# Tuning a nanobody against an Arthrobacter DUF7793 protein

A glutamate stood out among the largely nonpolar helical residues of this site, a charge surrounded by proline, valine, leucine and phenylalanine. It belonged to the target, a DUF7793 domain-containing protein from Arthrobacter. Every binding outcome here was computed from the interface of a predicted structure, and nothing was measured.

Target sequence: MSDQFTAHRTDHVLYLHWARGAEITLPLAVEAARILEGLAGGEILPLIVVMGGIDGVAIRARMGMNAYRGFARVALVGDGPVDEVLAGFAHASATSTHYFTSESQALAWIRDSGDDSEESAA

Starting nanobody (VHH): QVQLVESGGGLVQPGGSLRLSCAASGFDPSIYGISAMGWFRQAPGQGLEAVAAISDSSGSTYYADSVKGRFTISRDNSKNTLYLQMNSLRAEDTAVYYCAARIISRSNPNKYKSYWGQGTLVTVSS

Computed backbone of the complex, before any changes:
């Protein structure tokens, strides 16, 4: 429906790609979550969010994303200091969430077990 | 407890200048550091827009296209203070400006949080 993002599943990993210049509002984040839930098919799967090039995230959307419990892990992938600052708000996330500058690093972290359980919060 | 306090907003005519400051406090700077900071703004009836940001961890800066060449972000690390020099101000720069910062443990960079300030109003009106 929305042209602000694409979502897909590759085997056991969900992917969400925000369009460049997207502003992530609460309704948009809710729509993305519903699509990802459909792709998950009742499984609790890890998610890679490619957020490079977005214009911002509404405060209400960020709060909703932090409260959401539908994913096993969330890797945020960005390419600059805006993304880095925004990703740091995920410390309040109910889900283990880390920030990376490449998808390959994010995928490696998603496949790695165990060592992020207490280090994802400041 | 961590606080970010913005100052320097106000009413200014088009073509004028303002300097915003954001002072970060409430943490032990020998244990924690600021890895990235930024300015965001929200105009009436619009969403939140990233204006400028700076990262120590990546060594990079960002400026929104609408402010490039007019705004300059800088930090004073000795005071944990972020600045935004805003020159050649235009009516469309009118907004509430928010400072945000990512604060990390120096011994364990995976321990981090980000914080917002309360905002400072900038009005550009003739």
């Amino acid at each position: 429906m929305s042209d602000q993002f694409t979502a897909h599943r590759t085997d056991h990993v969900l992917y969400l790609h925000w369009a460049r210049g997207a502003e992530i509002t609460l309704p948009l984040a809710v729509e993305a979550a519903r699509i990802l839930e459909g792709l998950a098919g009742g499984e609790i799967l890890p998610l890679i969010v490619v957020m490079g090039g977005i214009d911002g995230v509404a405060i209400r959307a960020r709060m909703g994303m932090n409260a959401y419990r539908g994913f096993a892990r969330v890797a945020l992938v960005g390419d600059g200091p805006v993304d880095e600052v925004l990703a740091g708000f995920a410390h309040a996330s109910a889900t283990s969430t880390h920030y990376f500058t490449s998808e390959s690093q994010a995928l490696a972290w998603i496949r790695d077990s165990g060592d992020d359980s207490e280090e994802s919060a400041a | 407890q961590v606080q970010l306090v913005e100052s320097g907003g106000g009413l200014v005519q088009p073509g004028g200048s303002l300097r915003l400051s954001c002072a970060a406090s409430g943490f032990d700077p020998s244990i924690y550091g600021i890895s990235a900071m930024g300015w965001f703004r929200q105009a009436p009836g619009q969403g939140l827009e990233a204006v400028a940001a700076i990262s120590d961890s990546s060594g990079s800066t960002y400026y929104a296209d609408s402010v490039k060449g007019r705004f300059t972000i800088s930090r004073d690390n000795s005071k944990n203070t972020l600045y935004l020099q805003m020159n050649s101000l235009r009516a469309e720069d009118t907004a509430v400006y928010y400072c945000a910062a990512r604060i990390i443990s120096r011994s364990n960079p995976n321990k981090y949080k980000s914080y917002w300030g309360q905002g400072t109003l900038v009005t550009v009106s003739s």

Numbering runs sequentially along each chain, without an antibody scheme, and residues are the nanobody's unless marked as the target's. Each trial was built on and compared with the parent sequence, meaning the best design so far.

At the start, framework Phe40 lay against target Val82, Val85 and Leu86, while Ala53 and Tyr62 in CDR2 covered target Pro81 and Val82. Ser55, Ser57 and Arg102 engaged the glutamate, target Glu84, and Ala100, Ser114 and Trp116 met target Phe89.

## Trial 1

Mutating Ile103 to Trp and Tyr115 to Ile, both in CDR3, decreased predicted affinity. Ile103 had only grazed target Ala122, and Tyr115 had done the same at target Phe89. The variant could not be placed reliably on the target, a result those faint contacts did not explain.

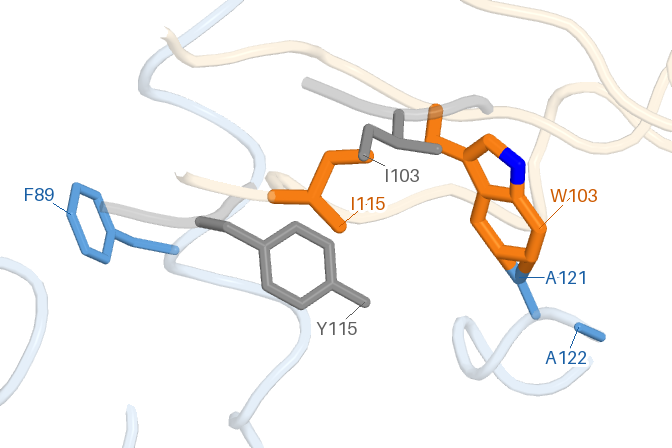
Ile103 to Trp and Tyr115 to Ile, with old side chains in gray, new ones in orange, and target Phe89, Ala121 and Ala122 in blue. Each close-up shows one of several predicted models, with close polar atoms joined by dashes; the description keeps to bonds found in a majority of the models.

## Trial 2

Ser55 to Asp in CDR2, with Arg102 to Tyr and Ser114 to Phe in CDR3, underperformed badly in silico. Ser55 had hydrogen-bonded to target Glu84, and Arg102 had formed a salt bridge with it. Ser114 had sat against target Gly88 and Phe89, hydrogen-bonding to the backbone of target Val85.

No dependable pose emerged. Aspartate may have repelled the glutamate, and phenylalanine would have put a bulky ring where a small hydroxyl had fitted.

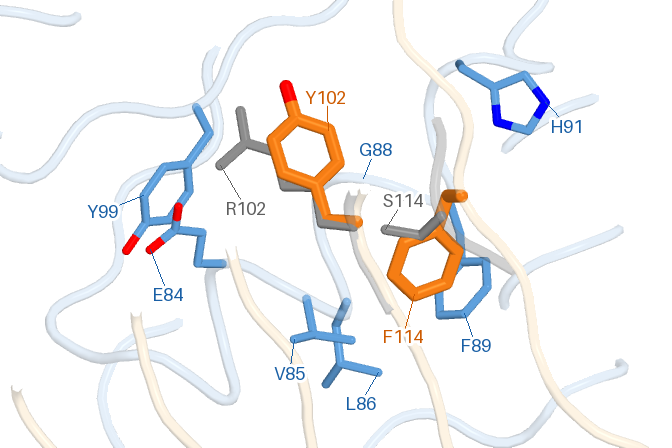
Ser114 to Phe and Arg102 to Tyr, overlaid on the parent pose near target Glu84, Val85, Gly88 and Phe89.

## Trial 3

The CDR3 mutations Ala100 to Tyr, Ile103 to Leu and Asn110 to His were expected to reduce affinity sharply. Ala100 had rested on target Phe89, whereas the other two had only brushed the target's C-terminal tail and, for Asn110, target His98. Tyrosine may not have fitted in a methyl group's space, although the binding mode was too uncertain to tell.

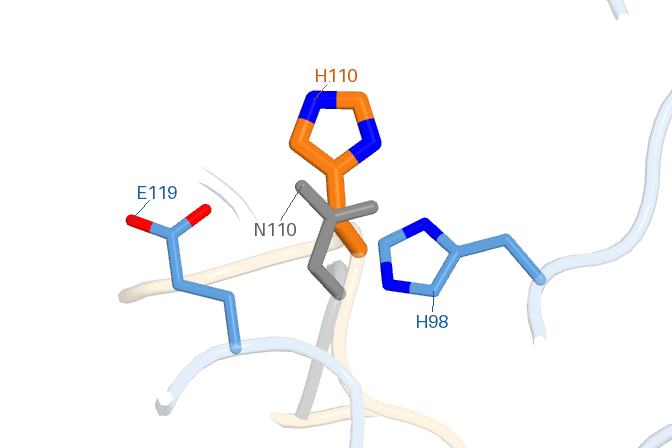
Asn110 to His, superimposed on the parent pose beside target His98 and Glu119.

## Trial 4

Predicted affinity decreased steeply with Ala36 to Asp in CDR1 and Asn108 to Val in CDR3. Ala36 had lain directly against target Glu84, while Asn108 had no lasting contact. The variant lacked a trustworthy pose, and crowding two negative charges together was a plausible cause.

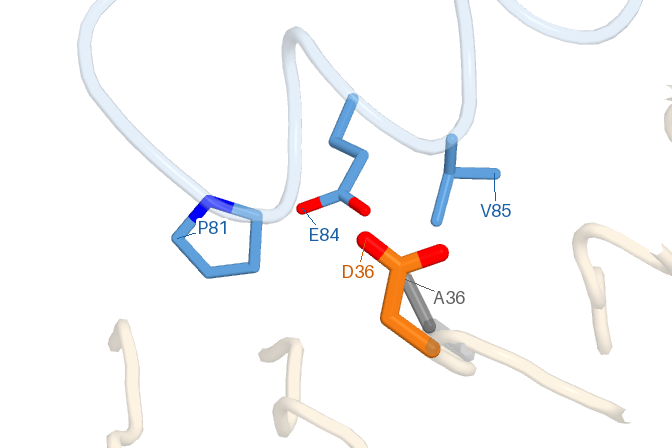
Ala36 to Asp, overlaid on the parent pose with target Pro81, Glu84 and Val85.

## Trial 5

Ser35 to Lys in CDR1, Arg102 to Trp and Ser114 to Tyr together underperformed by a wide margin in silico. Ser35 had been at the fringe of target Glu84, but the other two had made close polar contacts with the helix. Two large aromatic rings probably struggled to fit there, though no reliable complex was available to confirm it.

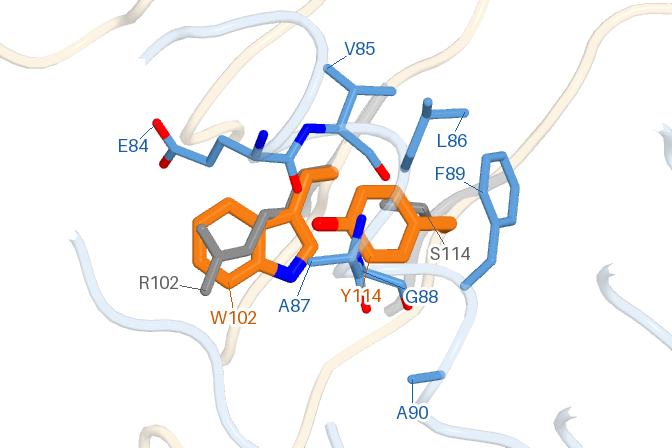
Ser114 to Tyr and Arg102 to Trp, placed on the parent pose along target Glu84 through Ala90.

## Trial 6

Changing Asn110 to Gln and Ser114 to Asn greatly decreased predicted affinity. Both mutations kept polar character, yet the nanobody no longer had a well-defined position. Asn110 had made only glancing contacts, whereas Ser114 had bonded through its hydroxyl to the target Val85 backbone and through its main chain to target Gly88. That close approach may have left no room for even an amide.

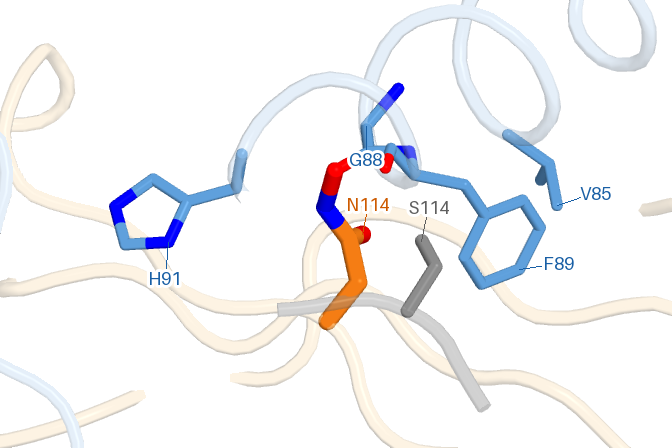
Ser114 to Asn beside target Val85, Gly88, Phe89 and His91.

## Trial 7

Asn110 to Thr, Lys111 to Tyr and Lys113 to Ile, all in CDR3, outperformed the parent sequence in silico and were carried forward. Thr110 still only skimmed target His98 and the tail. Tyr111 gave up the lysine's packing against target Ala121, and Ile113 kept target His91 while releasing target Ala122. Framework Trp116 gained a contact with target Leu86.

Replacing two flexible, charged lysines may have suited this fairly nonpolar surface, but no single mutation could be credited.

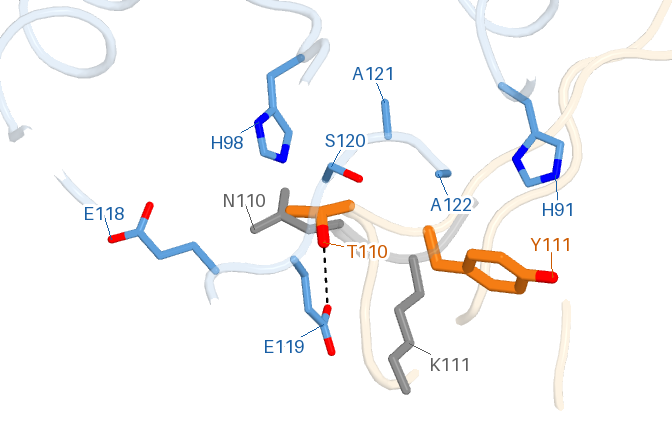
Asn110 to Thr and Lys111 to Tyr with target His91, His98 and Glu118 through Ala122.

## Trial 8

Combining Ile54 to Val in CDR2 with Thr110 to His and Ser114 to Trp was expected to reduce affinity severely. Ile54 had scarcely reached target Pro81, and Thr110 had also been loosely engaged. With no credible pose to inspect, the likeliest suspect was the indole at position 114, where serine had fitted closely against the target helix.

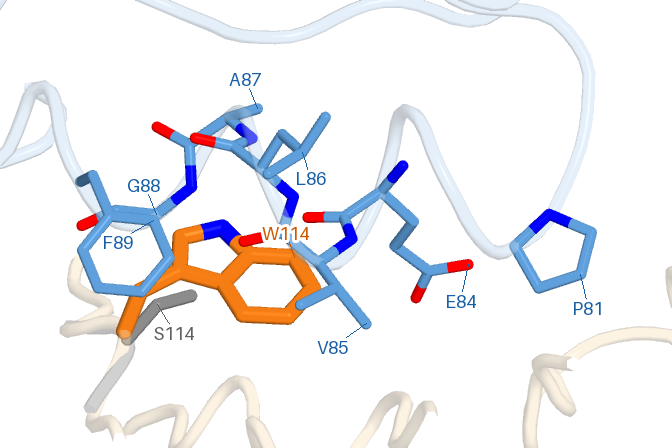
Ser114 to Trp, superimposed on the parent pose near target Val85, Gly88 and Phe89.

## Trial 9

With Asp56 to Ser in CDR2, Thr110 to Asn and Tyr111 to Ser, predicted affinity decreased. Position 56 made no steady contact in either form. Asn110 settled against target His98, but Ser111 lost the tyrosine's light touch on target Ala122. Elsewhere, Trp116 left target Leu86 and the Leu48 backbone lost a hydrogen bond to target Glu23, so the cost may have been indirect.

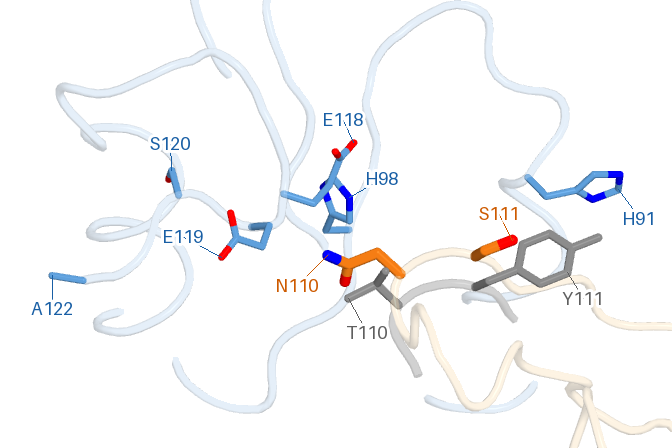
Thr110 to Asn and Tyr111 to Ser near target His91, His98 and Ala122.

## Trial 10

Ser35 to Gly, Asp56 to Ser and Arg102 to Ala were together expected to enhance affinity, and all entered the parent sequence. Target Glu84 lost its salt bridge with Arg102 and its hydrogen bonds from Ser35 and Ser57, and Ala102 hardly reached the helix. Leu48 also let go of target Glu23, and Tyr62 of target Pro81. Ser56 stayed clear of the interface.

In exchange, Ala36 met target Pro81, while Thr110 hydrogen-bonded to target His98 and paired backbone to backbone with target Tyr99. Trimming side chains may have let CDR3 settle against that strand. A salt bridge must repay the cost of stripping water from two charges, so it can be worth less than it looks.

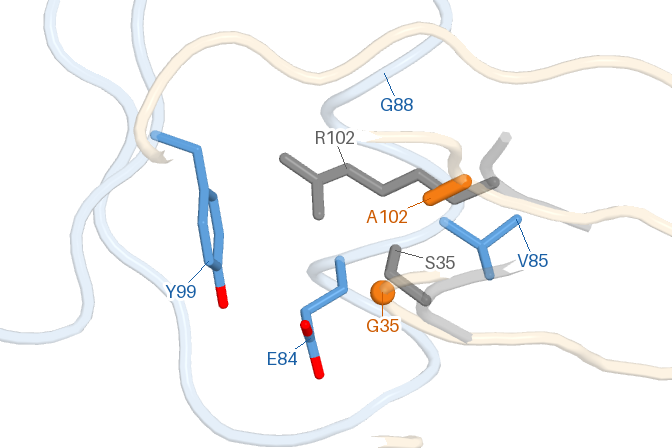
Arg102 to Ala and Ser35 to Gly with target Glu84, Val85, Gly88 and Tyr99.

## Trial 11

A variant carrying Ser55 to Met, Tyr112 to Asn and Ser114 to Arg underperformed heavily in silico. Ser55 and CDR3 Tyr112 had both hydrogen-bonded to target Glu84, and the tyrosine had also leaned on target Tyr99. The new complex was poorly defined. Methionine lacked the hydroxyl, asparagine was probably too short to bridge helix and strand, and arginine probably crowded position 114.

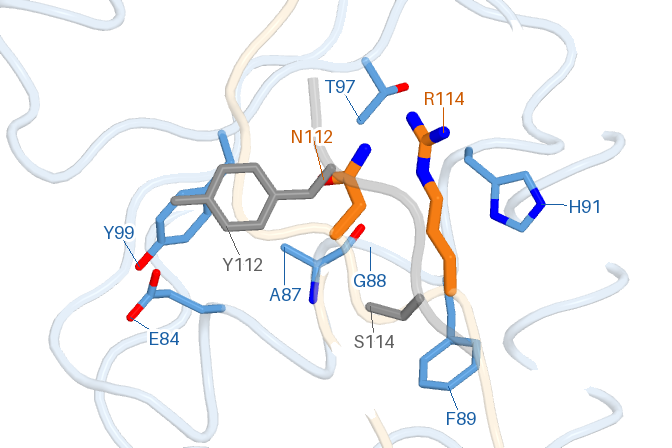
Tyr112 to Asn and Ser114 to Arg, overlaid on the parent pose near target Glu84, Gly88, Phe89 and Tyr99.

## Trial 12

Gly33 to Thr in CDR1 and Asn108 to Ser in CDR3 increased predicted affinity, and both were kept. Position 33 had no stable target contact before or after, and position 108 remained at the edge of target His98. The contacts did not account for the gain, though an effect on loop shape was possible.

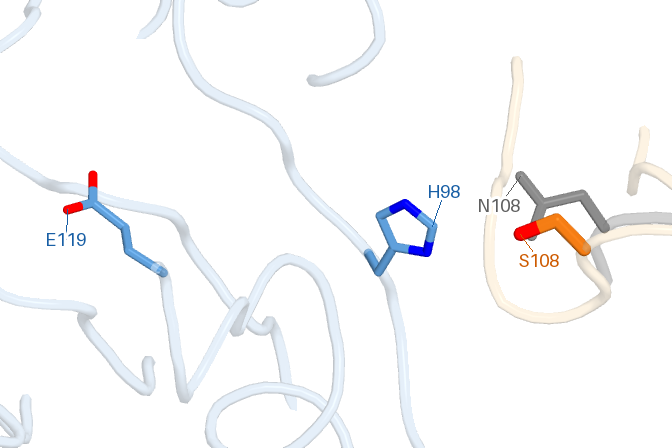
Asn108 to Ser beside target His98 and Glu119.

## Trial 13

Ser30 to Gly in CDR1, Thr110 to Asn and Ile113 to Leu brought a large decrease in predicted affinity. Asn110 kept the packing against target His98 and Phe100 and the backbone pairing with target Tyr99, but its side-chain hydrogen bond moved from that histidine to the tyrosine's backbone. Leu113 still met target His91, position 30 stayed away from the target, and Ala36 lost target Pro81. Together with trial 9, this suggested a preference for threonine at 110, whose branched side chain suits strand geometry.

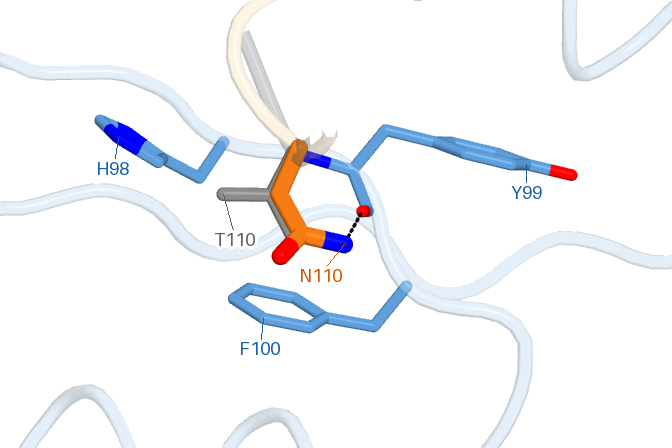
Thr110 to Asn alongside target His98, Tyr99 and Phe100.

## Trial 14

Mutating Ser114 to Thr and Tyr115 to Asn was expected to reduce affinity substantially. Thr114 still lay against target Gly88 and Phe89, but the hydrogen bonds to the backbones of target Val85 and Gly88 were gone. Asn115 grazed target Phe89 as tyrosine had. The added methyl group apparently spoiled the bonding geometry at 114, although losing Tyr115 could have contributed.

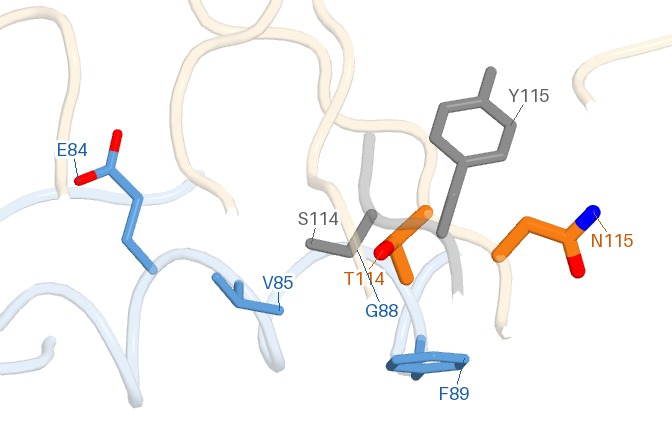
Ser114 to Thr and Tyr115 to Asn with target Val85, Gly88 and Phe89.

## Trial 15

Gly35 to Leu, Tyr62 to Phe and Ile113 to Val strongly underperformed in silico. Phe62 in CDR2 retained target Val82, and Val113 retained target His91. Leu35 now pressed on target Glu84, while Tyr112 switched its hydrogen bond from that residue's side chain to its backbone and picked up target Ala87 and Gly88. Ala36 lost target Pro81. The leucine may have shielded the carboxylate while displacing a polar partner.

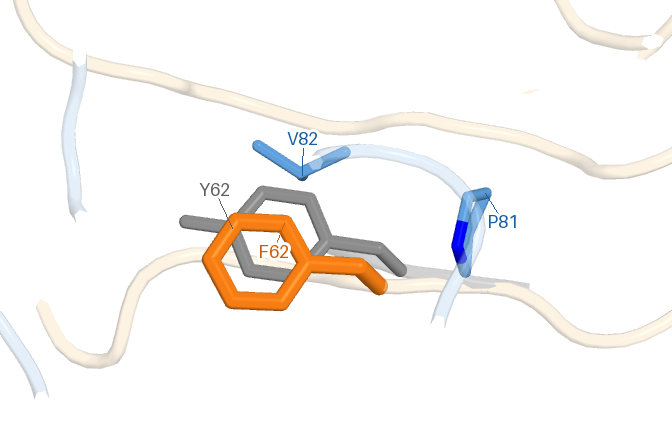
Tyr62 to Phe next to target Pro81 and Val82.

## Trial 16

After Ser55 to Thr, Ile113 to Glu and Ser114 to Asn, predicted affinity decreased sharply. Ser55 had contacted target Pro81 and Glu84, Ile113 had rested on target His91, and Ser114 had bonded to the helix backbone. No convincing pose remained, perhaps because both serines grew and a nonpolar contact became charged.

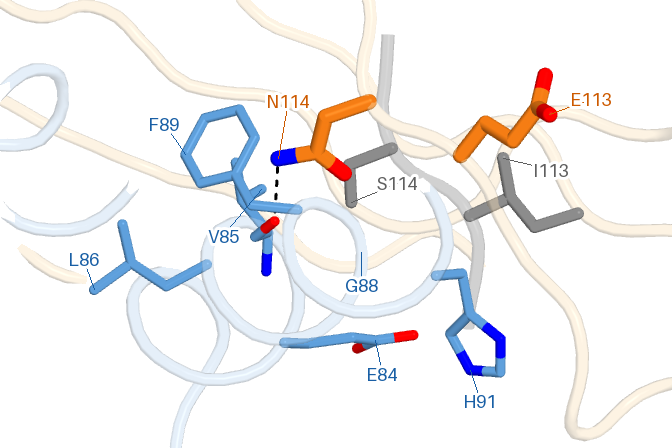
Ser114 to Asn and Ile113 to Glu near target Val85, Gly88, Phe89 and His91.

## Trial 17

Ser60 to Arg in CDR2, Tyr111 to Leu and Tyr115 to Lys underperformed in silico. Arg60 replaced a faint touch on target Pro81 with a salt bridge to target Asp79, and Ala102 packed against target Glu84. However, Tyr111 had by now spanned target His91 and His98, and leucine reached only the latter.

Lys115 drifted off target Phe89, Tyr112 lost its hydrogen bond to target Glu84, and the Ser114 hydroxyl shifted from the backbone of target Val85 to that of target Phe89. The new ion pair seemingly could not offset these changes.

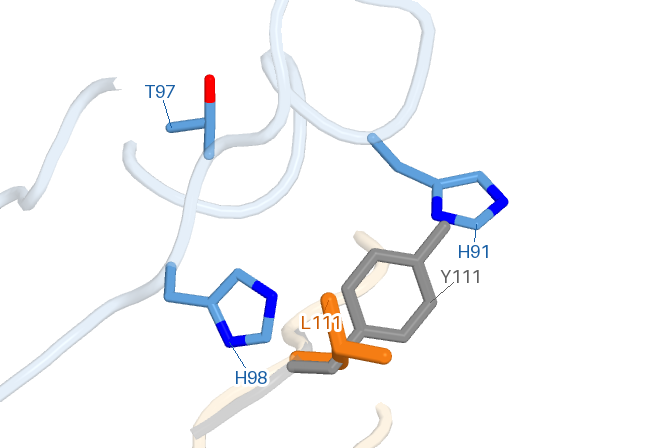
Tyr111 to Leu with target His91, Thr97 and His98.

## Trial 18

Ile113 to Glu and Ser114 to Asn were expected to reduce affinity greatly. The parent's contacts with target His91 and the helix backbone gave way to an uncertain pose. This repeated trial 16 with Ser55 intact, so the pair was sufficient for a large predicted loss. Asn114, shared with trial 6, was the stronger suspect.

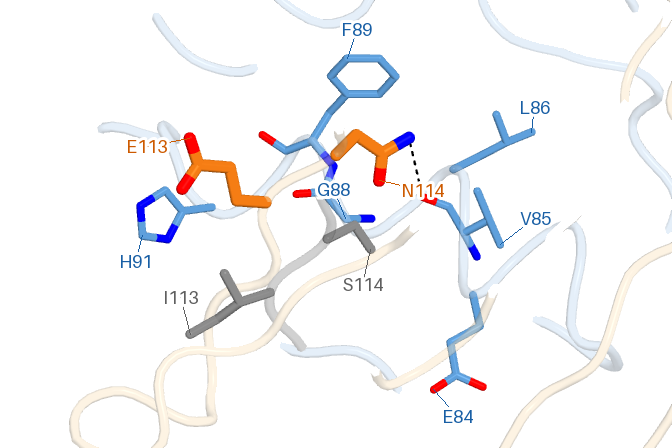
Ser114 to Asn and Ile113 to Glu beside target Glu84, Val85, Gly88, Phe89 and His91.

## The best design and what the target favored

The best design came from trial 12 and far outperformed the start in silico. It carried Gly33 to Thr, Ser35 to Gly, Asp56 to Ser, Arg102 to Ala, Asn108 to Ser, Asn110 to Thr, Lys111 to Tyr and Lys113 to Ile, and its interface was predicted with confidence.

Final sequence: QVQLVESGGGLVQPGGSLRLSCAASGFDPSIYTIGAMGWFRQAPGQGLEAVAAISSSSGSTYYADSVKGRFTISRDNSKNTLYLQMNSLRAEDTAVYYCAAAIISRSSPTYYISYWGQGTLVTVSS

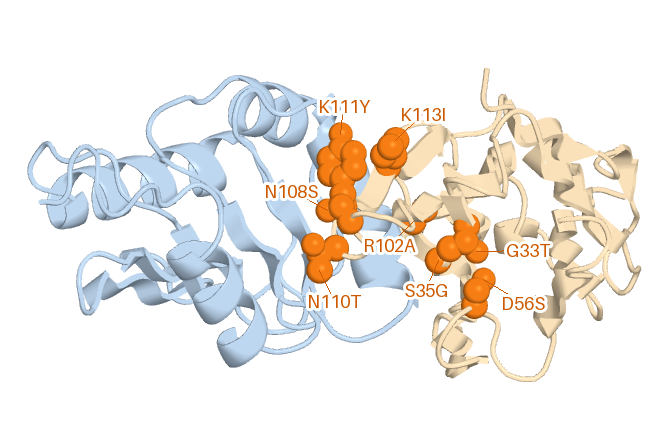
The whole final complex, with the target in pale blue, the nanobody in pale orange and side chains that differ from the start as orange spheres.

The predictions favored nonpolar cover for the target's helical patch. Ala36, Phe40, Ala50, Ala53 and Tyr62 lay over target Pro81, Val82, Val85 and Leu86, while Ala100 and Trp116 met target Phe89. Around target Glu84, they favored neutral hydroxyl donors at 55 and 112 and small residues at 35, 36 and 102, with no need for a salt bridge.

In CDR3, the preferred arrangement had Thr110 paired with the target strand from His98 to Phe100, Tyr111 across target His91 and His98, and Ile113 on target His91. The most consistent signal was for serine at 114, close against target Gly88. Every variant that replaced it fared far worse, even with threonine, although each also carried other mutations.

On the same combined evidence, the predictions argued against anything larger than serine at 114, acidic or bulky replacements beside target Glu84, and giving up Thr110, Tyr111 or Ile113. They also favored keeping Tyr115, for reasons its slight contact did not reveal.